Designing a minibinder against a viral 2OG-Fe(II) oxygenase

The target is a 2OG-Fe(II) oxygenase from Ahtivirus sagseatwo, and the binder is a 94-residue minibinder.

Target sequence: MSYFSYGGPSQPMDSFVHEIFCVPLFEFSCIVDEQQDIIKELEKPEYQVYEDRKDTLHQLPLFQNFSANVVTAVKNVWDKCGYIDIEPYVTAMWGNSIKDSGLHAHAHSNSFFSGVWYPANVPVQDDNGGCIKFMDPLASKYHIMPRLRGSNKLNSGEIVMRPKKGMMLIFPSWLEHMVIPLTNSDKPRYSVSFNIWMTGKLGNGPALNRLEF

Starting binder: MDKLEELVALYDKNPEDYGSAYNFLRALYELRKGDAEEAMKYVEEGIEKYGIYYDANQQLRKVRRNLKKYIEEGDEEALKEVERFLKRLFEPLI

The two are predicted to dock like this:
């Protein structure tokens, strides 16, 4: 914790920056024994069209070990957040395969945490094609936007993550994100995405609505 | 001490305070000394530290591409483009 020194007429002015809110993005490395069989599954044509995707991959034997790793990772995330009296479970899991497109900006309603896993090498491009991008939920930052000398924690409103094989990202479901379009990629970008809900109790004390799941 | 040297000395005291602007400034300084290889090292450090920020990632990778063309192919126009970009970031101060 940093404190401001008060500057009188003969003293230098000290200053500190307090970073008073954060948007958490958690990264894990995850490889499972079924890695190659999962990649082979994602090669099927049904993973190329979002509207046709099954969202129940977590119920298939092929994905059971990966799903257990997801739950373990989310438990670790919630421990870091200091959450008690809740336990995570996967409510939806789906795959994507894209070559010459992206995914529009979105978030995941009726979900607590969401994530994505990259089972194979991802054909990321030097211009960030194929990367996942996260947008600052405090959009007012873009209402007035000066030219910047460089990027830092104070002025950046967009975060890019360059996926690599085995990377798993976990984040609050309200965090808006997209996939920057691939341009003329020879190889598909495979991903497995998931949503997390809880069992247990919400709310503690008189000011918070109490719910149980 | 000229203005660029003064600015580098200031940034060197607390590099983390300036984000990727530090890496751009150091790259500019090394290019002024004729050391494109050292400038490239600062750009690559910038990608490692600040590439998570979208704008910095785009800018740093563009600078790296142009420096690579200069270092490997002798592309003088690529170098001039990098120098113009970097100078513009600091122009009121240098």
């Amino acid at each position: 914790m940093s404190y401001f020194s008060y500057g009188g007429p003969s003293q230098p002015m000290d200053s500190f920056v307090h970073e008073i809110f954060c948007v958490p993005l958690f990264e894990f490395s995850c490889i499972v024994d079924e890695q190659q069989d999962i990649i082979k599954e994602l090669e099927k044509p049904e993973y190329q069209v979002y509207e046709d995707r099954k969202d129940t991959l977590h119920q298939l034997p092929l994905f059971q070990n990966f799903s257990a790793n997801v739950v373990t990772a989310v438990k670790n995330v919630w421990d870091k957040c200091g959450y008690i009296d809740i336990e995570p479970y996967v409510t939806a899991m789906w795959g994507n395969s894209i070559k010459d497109s992206g995914l529009h900006a979105h978030a995941h309603s009726n979900s607590f945490f969401s994530g994505v896993w990259y089972p194979a090498n991802v054909p990321v491009q030097d211009d960030n094609g194929g990367c996942i991008k996260f947008m600052d939920p405090l959009a007012s930052k873009y209402h007035i936007m000066p030219r910047l000398r460089g990027s830092n924690k104070l002025n950046s409103g967009e975060i890019v993550m360059r996926p690599k094989k085995g990377m798993m990202l976990i984040f609050p479901s309200w965090l808006e994100h997209m996939v920057i379009p691939l341009t003329n990629s020879d190889k598909p970008r495979y991903s497995v995405s998931f949503n997390i809900w809880m069992t247990g109790k919400l709310g503690n004390g008189p000011a918070l609505n109490r719910l149980e799941f | 001490m000229d203005k660029l040297e003064e600015l580098v000395a200031l940034y060197d005291k607390n590099p983390e305070d300036y984000g990727s602007a530090y890496n751009f400034l150091r790259a500019l300084y090394e290019l002024r000394k004729g050391d494109a290889e050292e400038a490239m090292k600062y750009v690559e450090e910038g990608i490692e530290k600040y590439g998570i920020y979208y704008d910095a990632n785009q800018q740093l990778r563009k600078v790296r591409r142009n420096l690579k063309k200069y270092i490997e192919e002798g592309d003088e126009e690529a170098l001039k483009e990098v120098e113009r970009f970097l100078k513009r970031l600091f122009e009121p101060l240098i």

The site on the target includes a loop running from R147 to K153, a strand from E158 to M161, and a polar patch formed by D126, D127 and N128. Any residue numbered above 94 belongs to the target, and all mutations are in the binder.

All structures and effects described here come from computation, not from experiment. Each mutant is compared with the parent, the leading design at that point, from which it is made.

Y53A changes a binder loop tyrosine that rests against the target's S151, N152, K153, S156 and I159. The result is a large predicted loss, and the mutant cannot be placed reliably on the target. Alanine probably leaves empty a space that the ring filled.

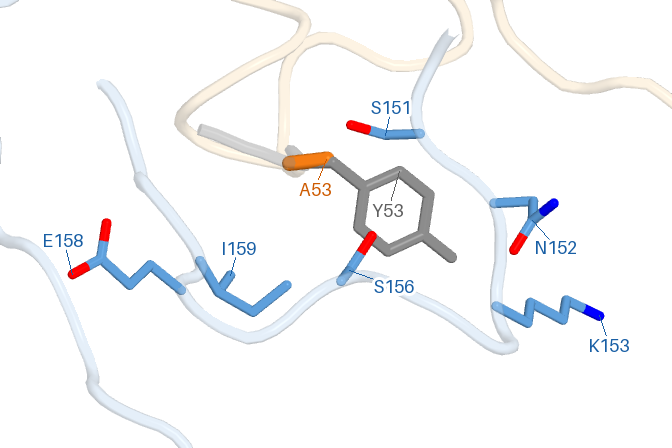
Y53A is shown near target S151, N152, K153, S156 and I159, with the old side chain gray, the new one orange and target residues blue. These views use one predicted model apiece and draw its polar contacts as dashes; a bond that most other predictions lack is treated as absent in the text.

L10E/N57S alters L10 in helix 1, which has no lasting target contact, and N57 in helix 4, which hydrogen bonds to N128 and lies against V160. Predicted binding is improved, and this becomes the parent. S57 keeps the N128 bond but leaves V160, while binder Q58 and R88 gain hydrogen bonds to the backbone of D127 and R147, respectively. The smaller serine may let the helix settle closer, though L10E could also contribute.

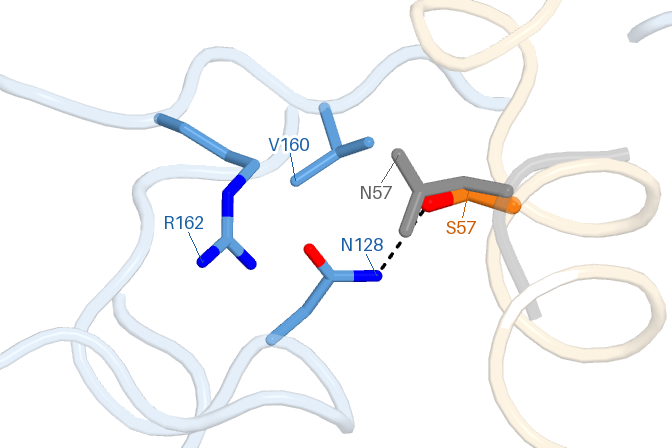
N57S is shown with target N128, V160 and R162.

S20Q replaces a helix 2 serine that makes two hydrogen bonds to the backbone of S151. Predicted binding is essentially unchanged, so the parent stays. Glutamine still bonds to S151 and also touches G150, but the binder shifts: its D17 gains a bond to R149, while A21, A56 and R88 lose contacts. These changes appear to cancel.

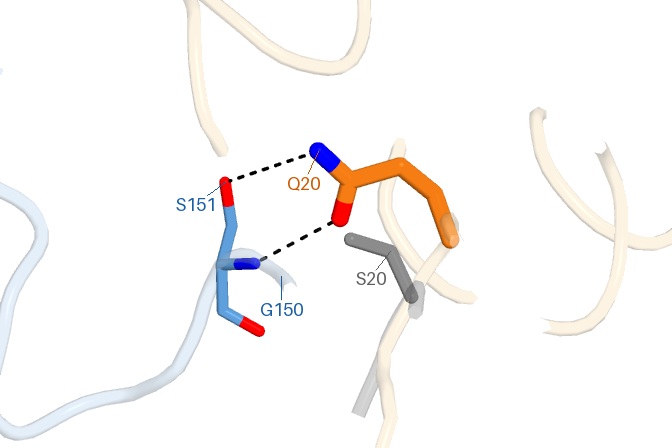
S20Q is shown with target G150 and S151.

R64Q/F90H changes R64 in helix 4, which forms a salt bridge with D126, and F90 in helix 5, which leans on R149. This mutant scores below the parent. Neither new residue holds a contact with the target, and binder R61 loses its own bridge to D126. Either the missing charge or the more polar ring could be responsible.

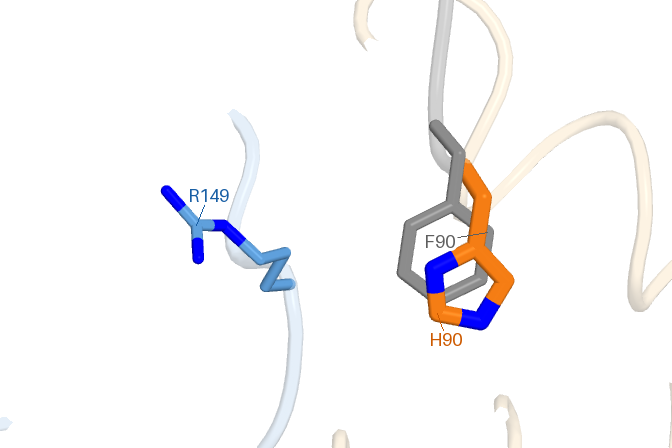
F90H is shown with target R149.

Y53R/L93P replaces the tyrosine lying along S151 to K153 and S156, together with a leucine near the binder's C-terminus that grazes R149. The pair is computed to be highly unfavorable, and no dependable bound structure emerges. A flexible, positive arginine beside K153 is plausibly a poor substitute for a ring, but the proline may share the blame.

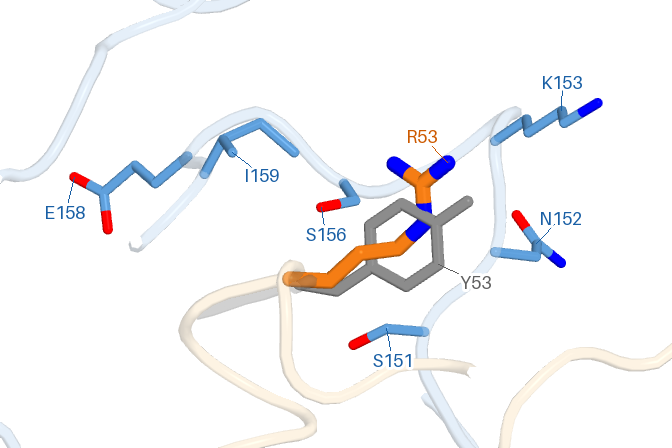
Y53R is shown with target S151, N152, K153, S156 and I159.

S57D/L93K changes the serine bonded to N128 and the leucine at the edge of R149. Predicted binding is weaker. D57 keeps the N128 bond, touches V160 and adds a salt bridge to R162, but binder Q58 loses its bonds to D127 and N128, and K93 sets a positive charge beside R149. The new salt bridge seems not to repay the disturbance and repulsion that accompany it.

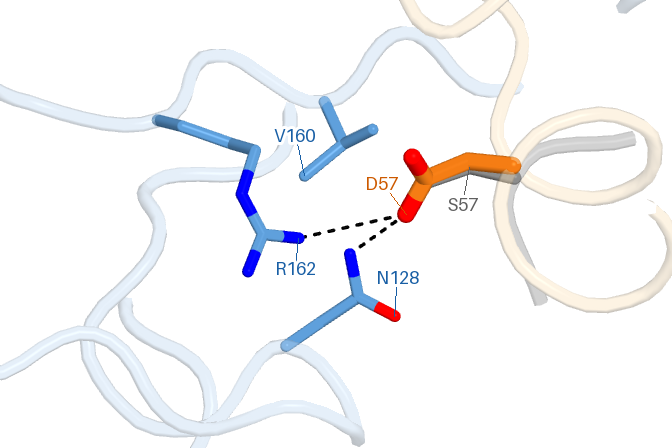
S57D is shown with target N128, V160 and R162.

E37K/Y54P combines E37 in helix 3, which makes no regular target contact, with Y54 in helix 4, which touches K133, E158 and I180 and pairs its backbone with that of E158. The outcome is a predicted loss. P54 finds contacts with N128 and E158 to V160, but no longer reaches K133 or I180. The backbone pairing also disappears, as might be expected for a residue with no amide hydrogen. Proline is the likelier cause, although it is not tested alone.

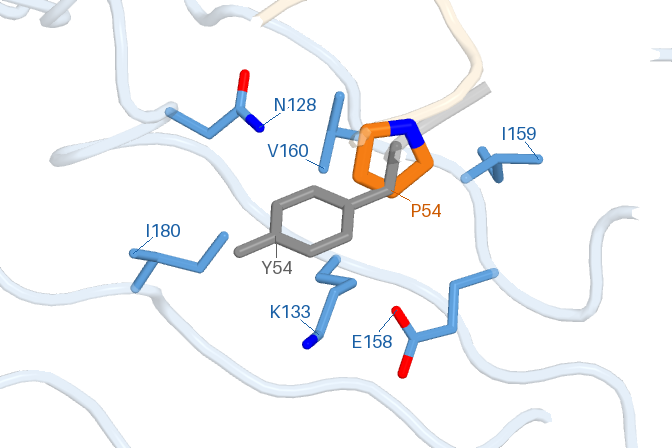
Y54P is shown with target N128, K133, E158, I159, V160 and I180.

I52Y/Y53H alters two loop neighbors: I52, which touches I159 and M161 and pairs its backbone with V160, and Y53, which lies along the S151 loop. The mutant scores about level with the parent and is not kept. Y52 retains I159 and the backbone pairing but loses M161. H53 still touches S151, N152 and S156, and adds a hydrogen bond to S156, suggesting that another flat, polar ring can do much of tyrosine's job.

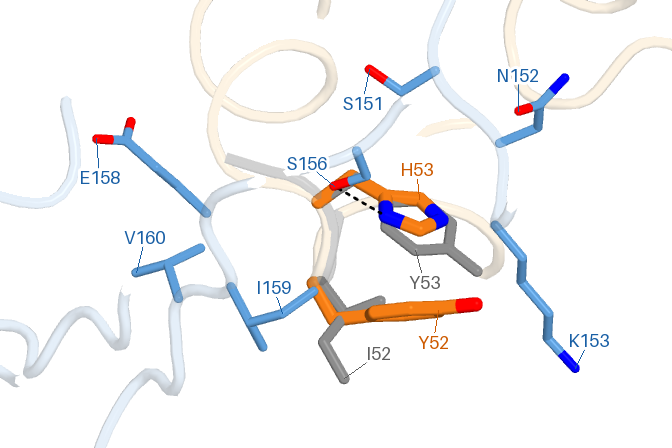
I52Y and Y53H are shown with target S151, N152, S156, I159 and V160.

R61K/F90L changes R61 in helix 4, which forms a salt bridge with D126 and sits against R162, and the phenylalanine resting on R149. Predicted binding is sharply reduced. K61 bonds to N128 but loses the salt bridge, and L90 loses hold of R149. Although charge and hydrophobicity are conserved, the interface may depend on arginine's broad bonding group, on the aromatic face, or on both.

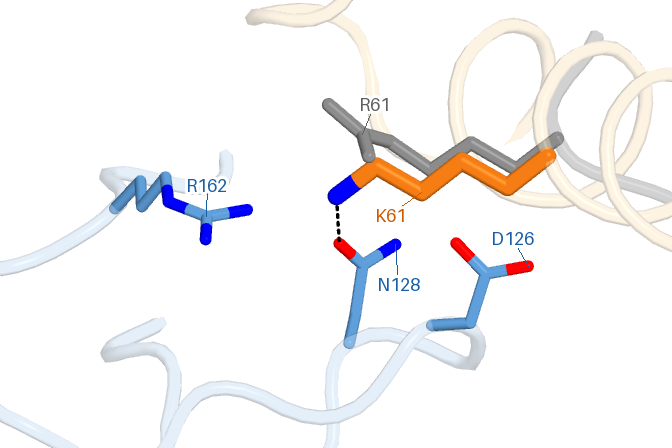
R61K is shown with target D126, N128 and R162.

D17T/Y53I replaces a binder loop aspartate that only brushes the target's S2, along with the tyrosine on the S151 loop. Predicted binding is reduced. T17 makes only a glancing contact with N152. I53 keeps S151, N152 and S156 but loses K153. Histidine loses K153 too, so the shortfall may reflect isoleucine's branched, nonpolar shape, or else the change at 17.

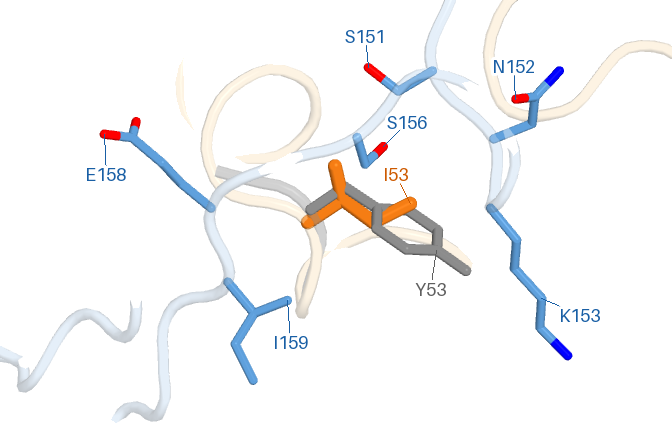
Y53I is shown with target S151, N152, K153, S156 and I159.

E38K/Q59K changes residues in helices 3 and 4, neither in sustained contact with the target. This mutant scores above the parent and replaces it. Neither lysine engages the target, but binder D55 no longer sits close to the similarly charged E158. Relief of that repulsion, or a more positive binder facing the site's acidic residues, might help, but the contacts give no firm explanation.

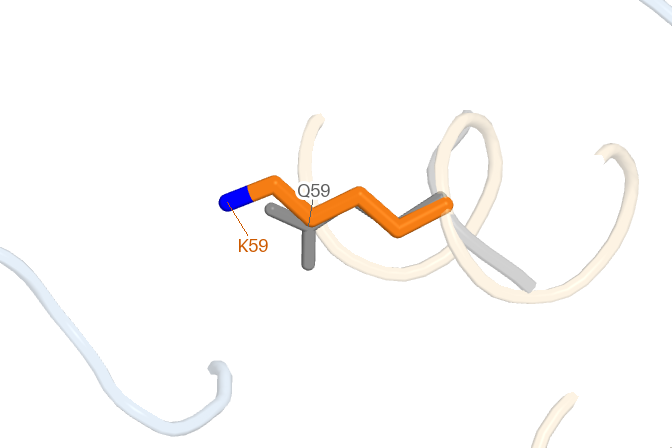
Q59K is shown, with no target residue close enough to be drawn.

Y53D/R65H changes the tyrosine touching the S151 loop and I159, and R65 in helix 4, which lies against D126 in a salt bridge. A large predicted loss follows, with no trustworthy placement of the binder. Aspartate lacks the ring and puts a negative charge near E158, while histidine is shorter than arginine and mostly neutral. Either could undermine the interface.

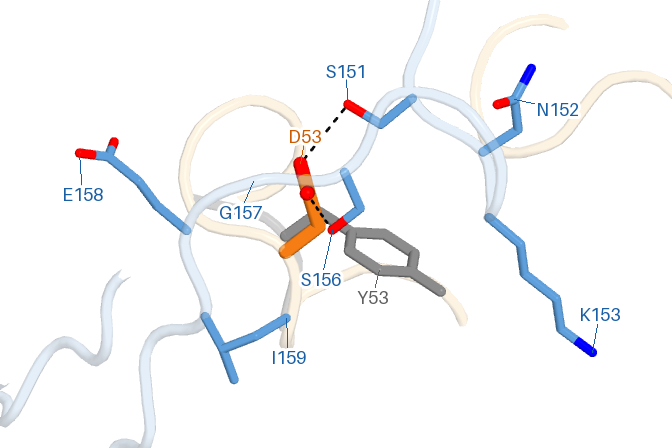
Y53D is shown with target S151, N152, K153, S156, E158 and I159.

G51N adds a side chain to a binder loop glycine that just skims V160. The mutation is computed to be unfavorable. Asparagine makes only faint contact with V160 and R162, which does not explain the result. Glycine may allow a backbone shape that positions binder residues 52 to 54.

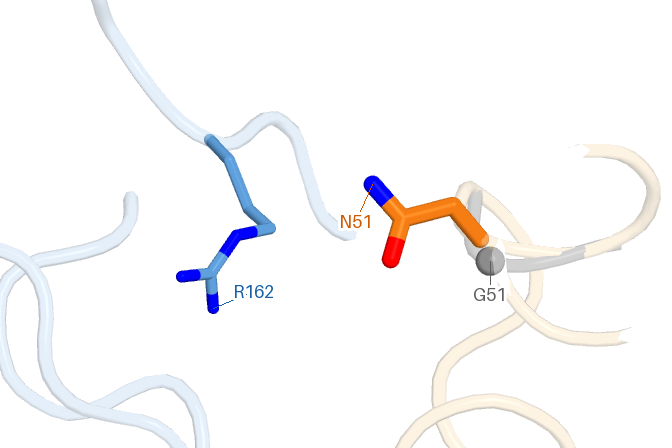
G51N is shown with target R162.

L93D replaces the leucine that lies against R149. Predicted binding is stronger, and the mutant becomes the parent. D93 forms a salt bridge with R149, and the binder's backbone gains hydrogen bonds from L89 and E91 to R147 and from F90 to R149. The negative charge probably anchors the C-terminus against both arginines, which fits the predicted loss for the mutant carrying lysine here.

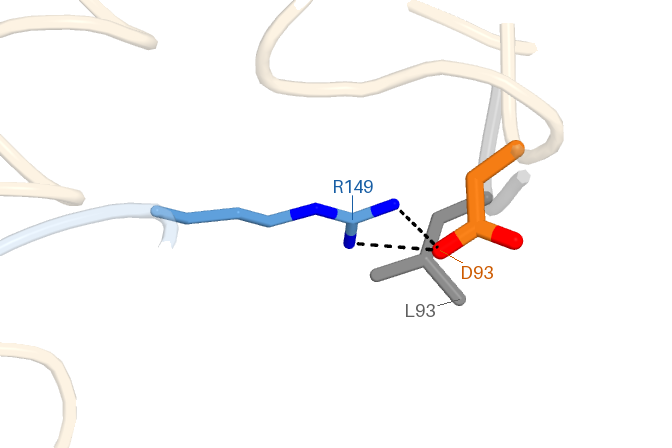
L93D is shown with target R149.

S20H/Y54F changes the serine bonded to the S151 backbone and the tyrosine touching K133, E158, V160 and I180. This mutant scores far below the parent. F54 keeps all those contacts except V160. H20 presses against G150 and S151, but the backbone pairing with S151 is lost, as is binder A56's bond to that residue. A rigid ring may crowd this loop more than glutamine does, though the missing tyrosine hydroxyl could also matter.

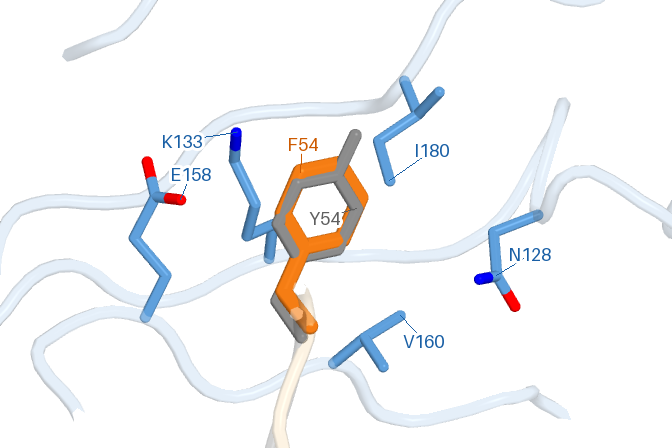
Y54F is shown with target N128, K133, E158, V160 and I180.

Y53S changes only the tyrosine that spans S151, N152, K153, S156 and I159. Predicted binding is much weaker. Serine hydrogen bonds to S151 and S156, but the ring's packing is gone, and several bonds from the binder's C-terminal backbone to R147 and R149 go with it. Hydrogen bonds alone apparently cannot replace the ring's surface.

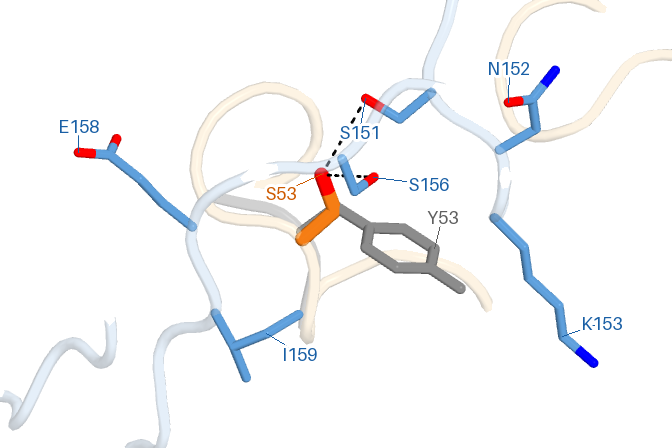
Y53S is shown with target S151, N152, K153, S156 and I159.

G51V/F90D alters the glycine beside V160 and the phenylalanine that both leans on R149 and bonds to it through the backbone. The predicted loss is large. V51 only grazes V160 and R162, and binder I52 loses M161. D90 leaves R149 and scarcely reaches R147. Valine may strain the loop, and the charge that suits position 93 does not seem to substitute for a ring at 90.

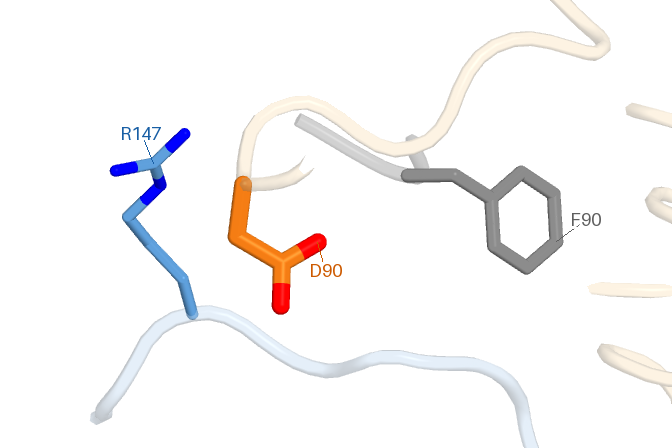
F90D is shown with target R147, with the old binder overlaid on the new pose.

The best design overall is the last parent, carrying L10E/E38K/N57S/Q59K/L93D. It scores far above the starting binder, and its interface is predicted with confidence.

Final binder: MDKLEELVAEYDKNPEDYGSAYNFLRALYELRKGDAEKAMKYVEEGIEKYGIYYDASQKLRKVRRNLKKYIEEGDEEALKEVERFLKRLFEPDI

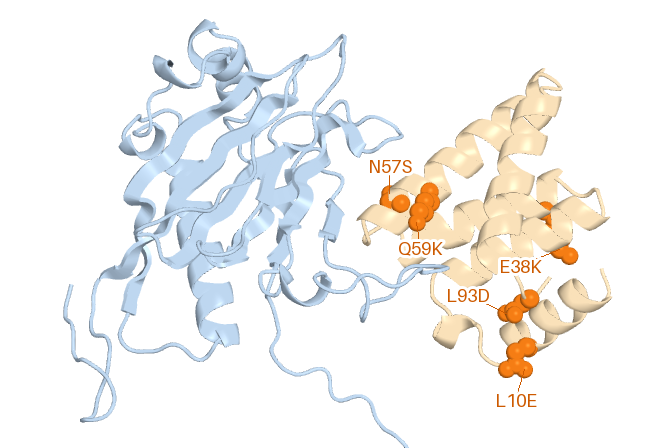
The final complex is shown with the target pale blue, the binder pale orange and side chains that differ from the start as orange spheres.

The predictions favor a binder with a flat ring at position 53 against the target's S151 loop: tyrosine, or perhaps histidine. Small side chains there bring large predicted losses, and mutants with charged ones fare similarly. Around it they favor glycine at 51, backbone pairing from 52 and 54 to V160 and E158, tyrosine rather than proline at 54, and serine at 20, where glutamine is tolerated.

At the polar patch, the favored arrangement has S57 and Q58 bonding to N128 and arginines at 61, 64 and 65 meeting D126. Beside R149, the predictions favor aspartate at 93, argue against a positive charge there, and support keeping phenylalanine at 90. The lysines at 38 and 59 are favorable as a pair, for uncertain reasons. The evidence is clearest at 51, 53 and 93, where single mutations change predicted binding; most other preferences rest on paired mutations and are more tentative.